# Fitting a nanobody to a glutaredoxin-like protein

A methionine, the first of two in a row on a loop, was the most distinctive residue of the binding site on the target, a TM0996/MTH895 family glutaredoxin-like protein. Beside it lay a helix bearing both leucines and acidic side chains. All structures and binding outcomes described here came from computation, and none was measured.

Target sequence: MNIQVLGTGCPKCKQLLENAKKAFPGAKVEKVEDLDKILEAGVMMTPALVVDGKVVSSGKVLSPEDIRKLKK

Starting nanobody (VHH) sequence: EVQLLESGGGLVQPGGSLRLSCAASGFKVIDAYMSWVRQAPGKGPEWVSGISAHRGNTYYADSVKGRFTISRDNSKNTLYLQMNSLRAEDTAVYYCAKLQRDEEYGYVRFYRGQGTLVTVSS

A model of the two together, with the target as the first chain:
């Protein structure tokens, strides 16, 4: 399971990254700040959460509980 | 003040073509990450295509690859979307969008215009 948090270091971006790490402590969680990669992902607002290559949220700080629900 | 004014929408038959234009003011399009976003009736917004600042790398959603081409004319400060081989499922309001980065607070979002309607119908 690969998790990416798209964002440029904002407080909401940092919080989503921490929440993803809490939700899946053993998962590979990566922060993506490159604007070209953010554009290519087609997201409308940071922070965005990408799970196994699919954008599952944008512009929201999901709780660890909400992120755990995305397991599958 | 940033302003985006979309035009060029209309009614077109399946298989037809349209070119959308987005006149920008308040910034130079060469300095901006820009996108086209569409919203079909009763559905959420869907990103269609993007072009990077400066280098002009282009990106497309899988649903439009090979049919749509994003471009810009920096001397006219205008973004374009050439739409070919149009299908009924391409019917939507198309928005020009500018990626805005808050250098002090760090988050990024797209600012969009009012949109232009494209209807693909027999």
């Amino acid at each position: 399971m690969n998790i990416q948090v798209l964002g440029t270091g904002c407080p909401k971006c940092k919080q989503l990254l921490e929440n993803a790490k809490k939700a899946f402590p053993g998962a590979k969680v990566e922060k993506v700040e490159d604007l070209d990669k953010i554009l290519e992902a087609g997201v409308m607002m940071t922070p965005a959460l990408v799970v196994d290559g699919k954008v599952v949220s944008s512009g929201k700080v999901l709780s660890p509980e909400d992120i755990r629900k995305l397991k599958k | 003040e940033v302003q985006l004014l979309e035009s060029g929408g209309g009614l077109v038959q399946p298989g037809g073509s349209l070119r959308l234009s987005c006149a920008a003011s308040g910034f130079k399009v060469i300095d901006a990450y820009m996108s086209w976003v569409r919203q079909a009736p009763g559905k959420g917004p869907e990103w269609v295509s993007g072009i990077s600042a400066h280098r002009g790398n282009t990106y497309y959603a899988d649903s439009v690859k090979g049919r749509f081409t994003i471009s810009r004319d920096n001397s006219k400060n205008t973004l374009y979307l050439q739409m070919n081989s149009l299908r009924a499922e391409d019917t939507a309001v198309y928005y020009c969008a500018k990626l805005q980065r808050d250098e002090e607070y760090g988050y990024v979002r797209f600012y969009r215009g009012q949109g232009t309607l494209v209807t693909v119908s027999s």

In the starting design, the binder's Y33, N57 and Y59 met the target helix around D36. Its framework residues V37 and W47 rested against target M44 and G42, respectively, while its CDR3 loop ran along target M44, M45 and T46. Each design below was made from the incumbent, the best design up to that point, and compared with it. Changes always refer to the binder.

## 1. R109K

The change R109K in CDR3 was predicted to be tolerated, with no gain, and the starting design remained the incumbent. Lysine lay against target M45 just as arginine had. Both carry a positive charge at the end of a hydrocarbon stem, so they probably offered the methionine a similar surface.

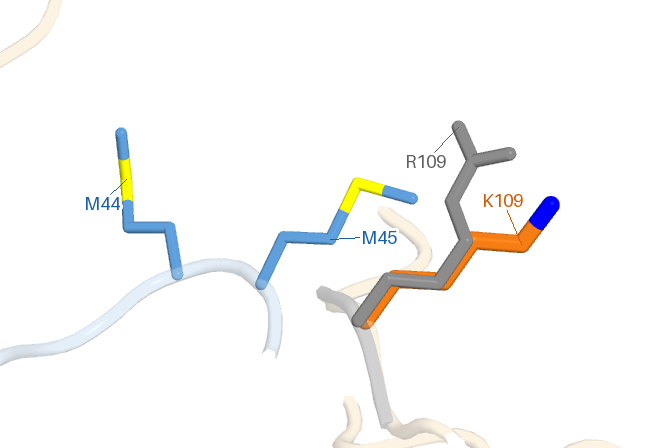
R109K beside target M44 and M45, with the old side chain in gray, the new one in orange and target residues in blue. The close-ups each come from a single predicted structure, whose polar contacts are dashed; the text goes by what most predictions agree on, which may be fewer bonds.

## 2. N57G and Y107F

Combining N57G in CDR2 with Y107F in CDR3 made little difference in silico, and neither change was kept. Glycine gave up the hydrogen bond from N57 to target D36. Binder Y59 also lost its bond to that aspartate, but binder S52 gained one. F107 stayed against target C10 and reached M45 as well, so the gains may have offset the losses.

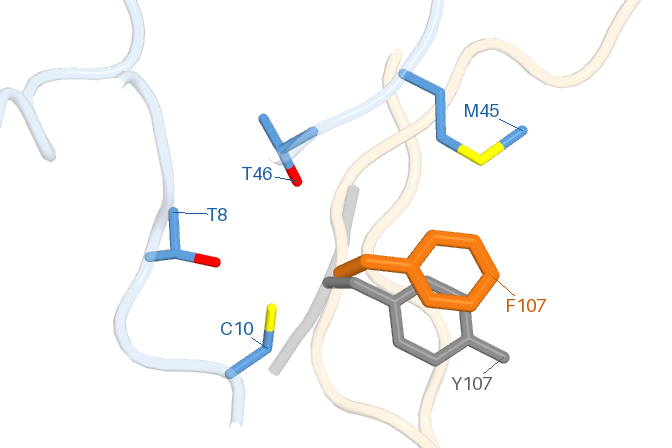
Y107F with target T8, C10, M45 and T46.

## 3. Y107N and F110L

A design with Y107N and F110L, both in CDR3, outperformed the incumbent in silico and replaced it. Asparagine preserved the contact with target C10. Leucine retained the packing and the backbone-to-backbone hydrogen bond with target M44, but lacked phenylalanine's contacts with target L39 and V43. Neither aromatic ring seemed necessary, although the contacts did not explain the gain or show which change produced it.

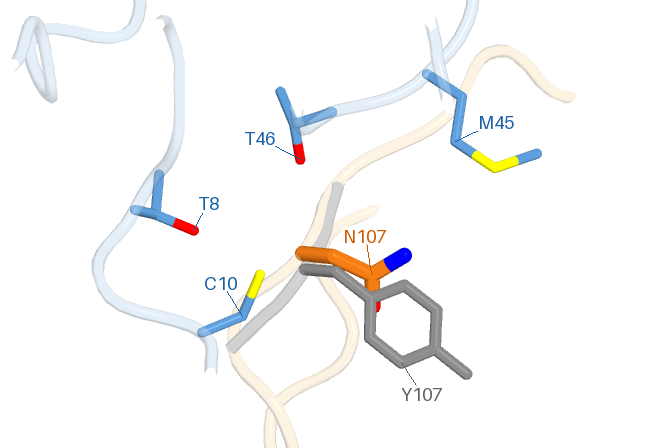
Y107N among target T8, C10, M45 and T46.

## 4. M34F and Y59K

Together, M34F in CDR1 and Y59K in CDR2 were predicted to impair binding and were dropped. Binder residue 34 only grazed target L39 in either form. Y59 had hydrogen-bonded to target D36 and covered L39 and E40, whereas lysine touched only E40 and formed no salt bridge. Elsewhere, binder L99 gained contact with target L39, and binder V108 moved its packing from target T46 to T8. Loss of the tyrosine was the likelier cause, though the pair did not isolate it.

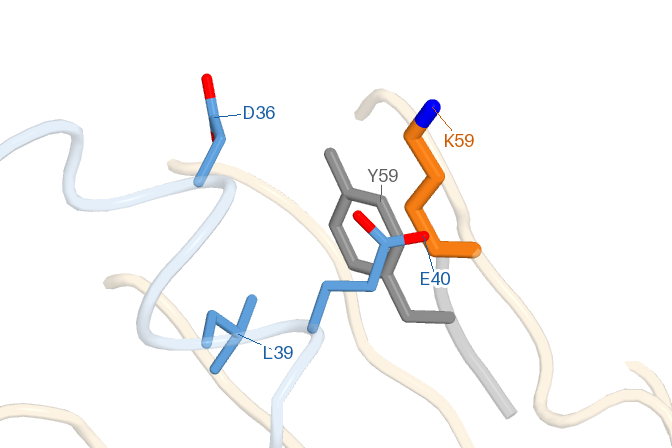
Y59K facing target D36, L39 and E40.

## 5. Y33R and S52Y

Y33R in CDR1 and S52Y in CDR2 were predicted to be harmless as a pair, but did not displace the incumbent. Arginine kept tyrosine's contacts with target L35, D36 and L39, and exchanged the hydrogen bond to D36 for a salt bridge. Y52 settled against target D36 and L39, which serine had scarcely reached, and hydrogen-bonded to E40. Binder Y59, however, lost its bond to target D36 and its packing on L39, perhaps cancelling the benefit.

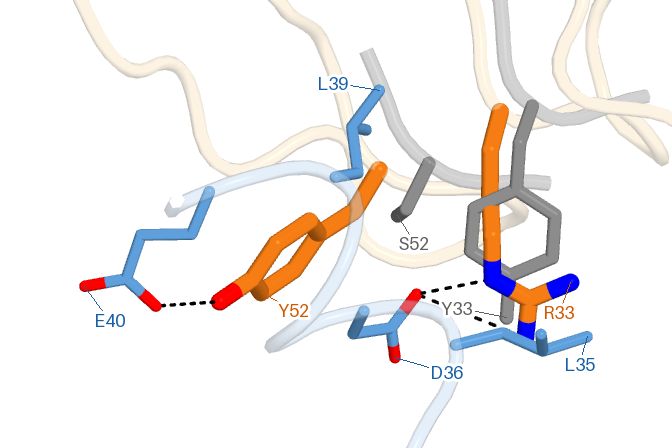
Y33R and S52Y with target L35, D36, L39 and E40.

## 6. Y33F and L99N

The calculation strongly disfavored Y33F combined with the CDR3 change L99N, and the incumbent stood. No reliable binding geometry emerged, so only the old contacts could be read. Phenylalanine lacks the hydroxyl that suited Y33 to bonding with target D36, while asparagine placed a polar group where L99 had brushed target L35. Either change, or both, could have been responsible.

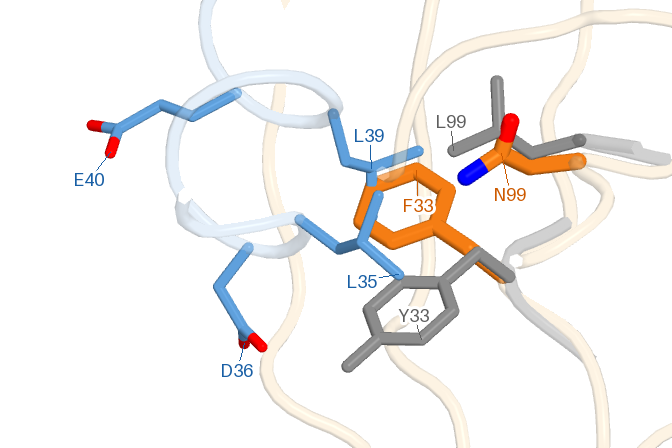
Y33F and L99N laid onto the earlier design's pose, with target L35, D36, L39 and E40.

## 7. R101Y

R101Y in CDR3 was predicted to be neutral and was not retained. Arginine had only skimmed target T8 and L35, and tyrosine found no lasting contact. Binder V108 shifted its packing from target T46 to T8, and binder G106 lost its backbone hydrogen bond to T8. The side chain at position 101 appeared to contribute little in this setting.

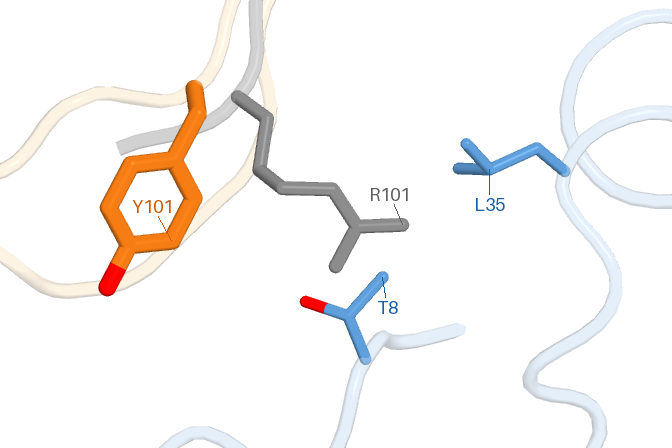
R101Y near target T8 and L35.

## 8. I51E and V108T

With I51E in CDR2 and V108T in CDR3, the design roughly matched the incumbent in silico, and both changes were set aside. Binder residue 51 remained at the fringe of target L39. Threonine lost valine's packing against target T46 but preserved the backbone hydrogen bonds to it. Such bonds need no particular side chain, which may explain the tolerance.

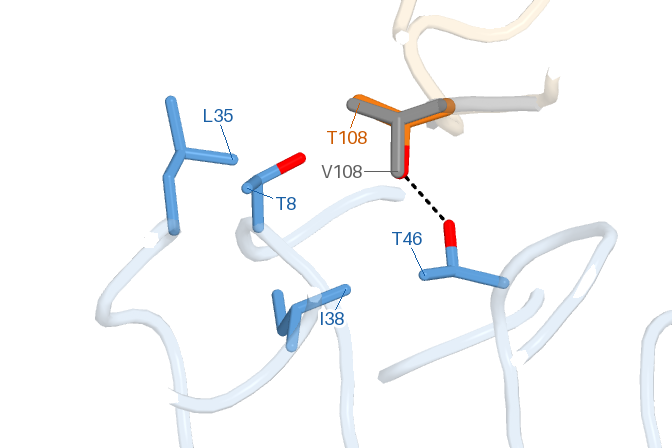
V108T with target T8, L35, I38 and T46.

## 9. G50F and Y59F

The CDR2 pair G50F and Y59F was predicted to be severely damaging and was discarded. The binder could not be placed with confidence. One change put a ring where glycine had lain just within reach of target L39, and the other removed the hydroxyl available to target D36. Crowding and a lost hydrogen bond were both plausible causes.

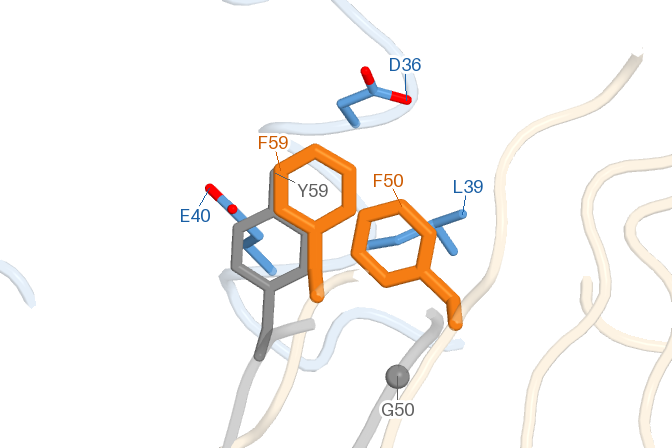
Y59F and G50F with target D36, L39 and E40.

## 10. G50W

On its own, G50W underperformed the incumbent by a wide margin in silico and was rejected. Again there was no dependable model of the complex. Glycine had hardly touched target L39, but its lack of a side chain may have left room for the helix or for neighboring binder residues. Tryptophan probably could not fit that space.

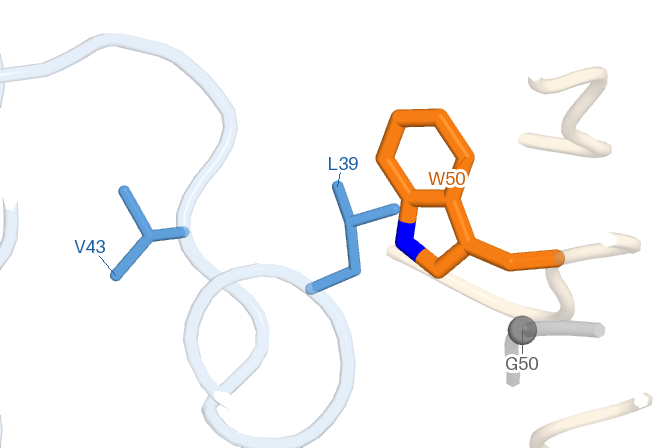
G50W beside target L39 and V43.

## 11. Y59L

The single change Y59L was predicted to be very harmful, leaving the incumbent in place. The design gave no trustworthy pose. Tyrosine had laid its ring against target L39 and E40 while hydrogen-bonding to D36. Leucine is shorter and wholly nonpolar, and so was probably a poor match for a helix face that is partly hydrophobic and partly acidic.

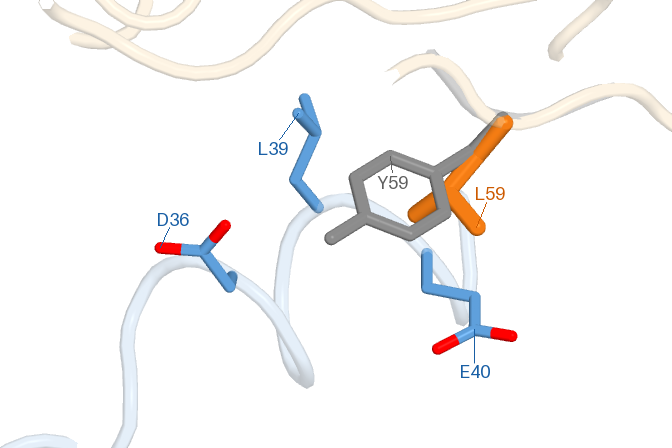
Y59L laid onto the earlier design's pose, with target D36, L39 and E40.

## 12. R55K and V108L

R55K in CDR2 with V108L in CDR3 was predicted to improve binding, and this design became the incumbent. Neither residue at binder position 55 made a steady contact. L108 kept valine's packing and backbone bonds with target T46 and also reached target T8, although binder G106 lost its backbone bond to T8. Leucine's extra length was a reasonable explanation, but the changes were not tested separately.

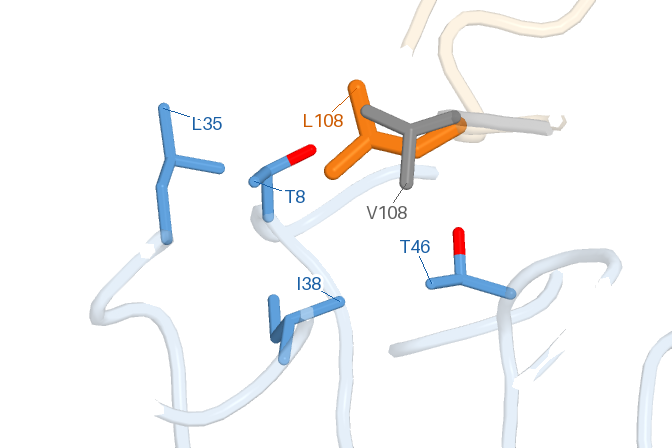
V108L with target T8, L35, I38 and T46.

## 13. R109Y

The calculation favored R109Y, which was carried forward in a new incumbent. Tyrosine, like arginine, rested on target M45, so the partner was unchanged. Aromatic rings often associate well with methionine's polarizable sulfur, and a flat ring may have made a better surface than a flexible, charged chain.

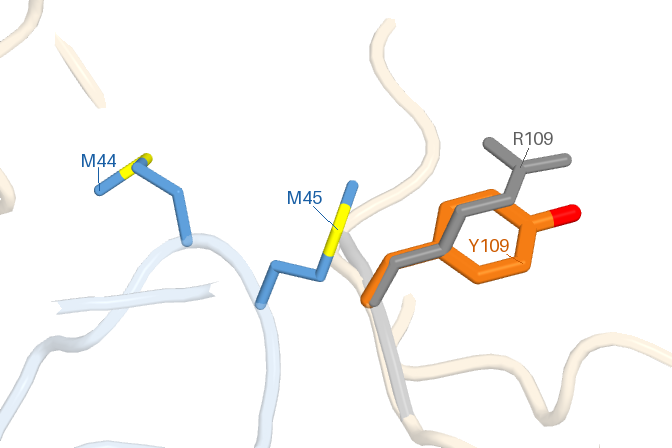
R109Y beside target M44 and M45.

## 14. Y33N and Y59L

Making Y33N and Y59L together was predicted to impair binding greatly, and neither was kept. N33 touched target L39 but no longer L35 or D36, and L59 touched only target L39 and E40. Both tyrosine hydrogen bonds to target D36 vanished, as did that of binder N57, and binder W47 lost contact with target E40. Leaving the aspartate without these partners probably contributed, but Y59L had been very costly alone, so the share of Y33N was unclear.

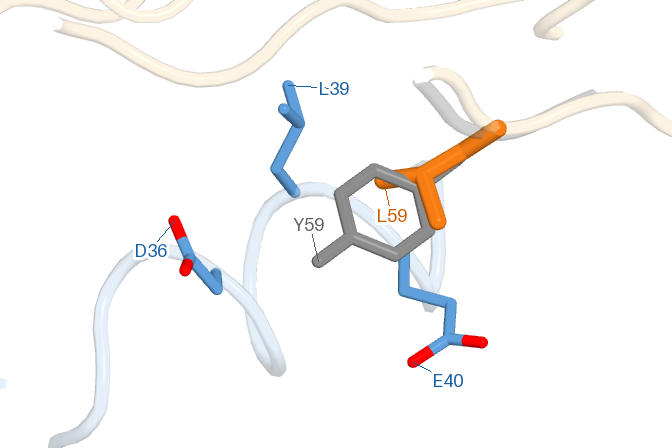
Y59L facing target D36, L39 and E40.

## 15. Y109L

Y109L underperformed in silico, so the incumbent kept its tyrosine. Leucine still lay against target M45, and the contacts alone did not account for the difference. Taken with the results for arginine and lysine, this suggested that the ring offered something a simple hydrocarbon surface did not.

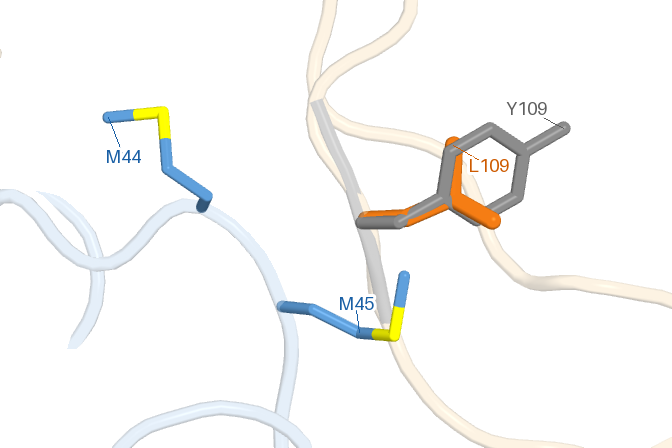
Y109L beside target M44 and M45.

## 16. S52A and L110N

S52A with L110N was heavily disfavored by the calculation and was not adopted. Alanine, like serine, only grazed target D36 and L39. Asparagine lost both the packing and the backbone bond that L110 had made with target M44, and the binder shifted. Its W47 moved from target E40 to M44, its R101 and L108 met target L35 and V43, respectively, and its N57 and Y59 lost their bonds to target D36. Removal of a hydrophobic anchor at position 110 was the likelier cause, though S52A could not be excluded.

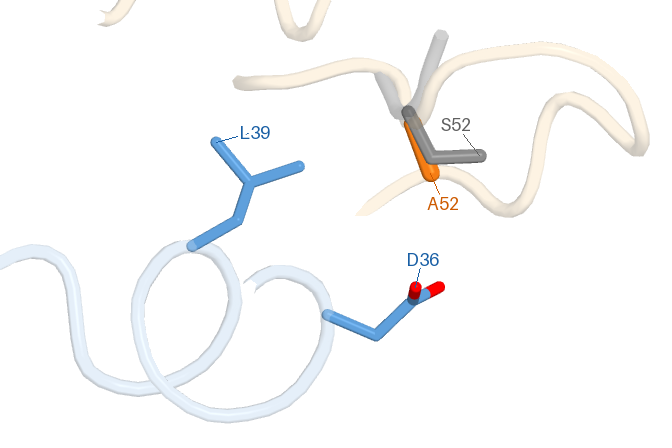
S52A near target D36 and L39.

## The best design and what the target favored

The best design was design 13, which carried R55K, Y107N, V108L, R109Y and F110L. It far outperformed the starting design in silico, and its interface was predicted with moderate confidence.

Final sequence: EVQLLESGGGLVQPGGSLRLSCAASGFKVIDAYMSWVRQAPGKGPEWVSGISAHKGNTYYADSVKGRFTISRDNSKNTLYLQMNSLRAEDTAVYYCAKLQRDEEYGNLYLYRGQGTLVTVSS

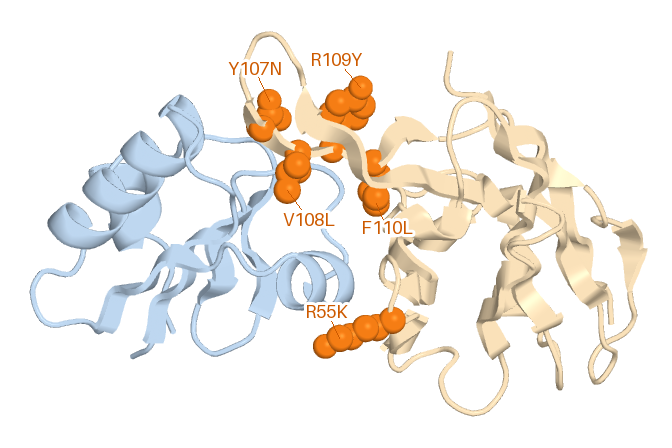
The whole final complex, with the target in pale blue, the binder in pale orange and side chains that differ from the start as orange spheres.

At the target helix, the predictions favored side chains that could both cover L39 and offer a polar group to D36. Binder Y33 and Y59 did both, and N57 added a hydrogen bond. Arginine was tolerated at position 33 alongside S52Y, but every design that replaced Y59 fared worse. Nearby, position 50 was best left as glycine.

Along the target loop, the predictions favored backbone pairing from binder positions 108 and 110 to target T46 and M44, with leucine at both and a tyrosine between them against target M45. A small polar asparagine was suitable at position 107, where it bonded to the backbone of target T46 in the final model. Framework V37, P45 and W47 supplied nonpolar surface around target G42 and M44. The changes to avoid, by these calculations, were a bulky ring at binder position 50, leucine in place of Y59 or Y109 and, less certainly because each came with another change, asparagine at position 33, 99 or 110 or phenylalanine at position 33.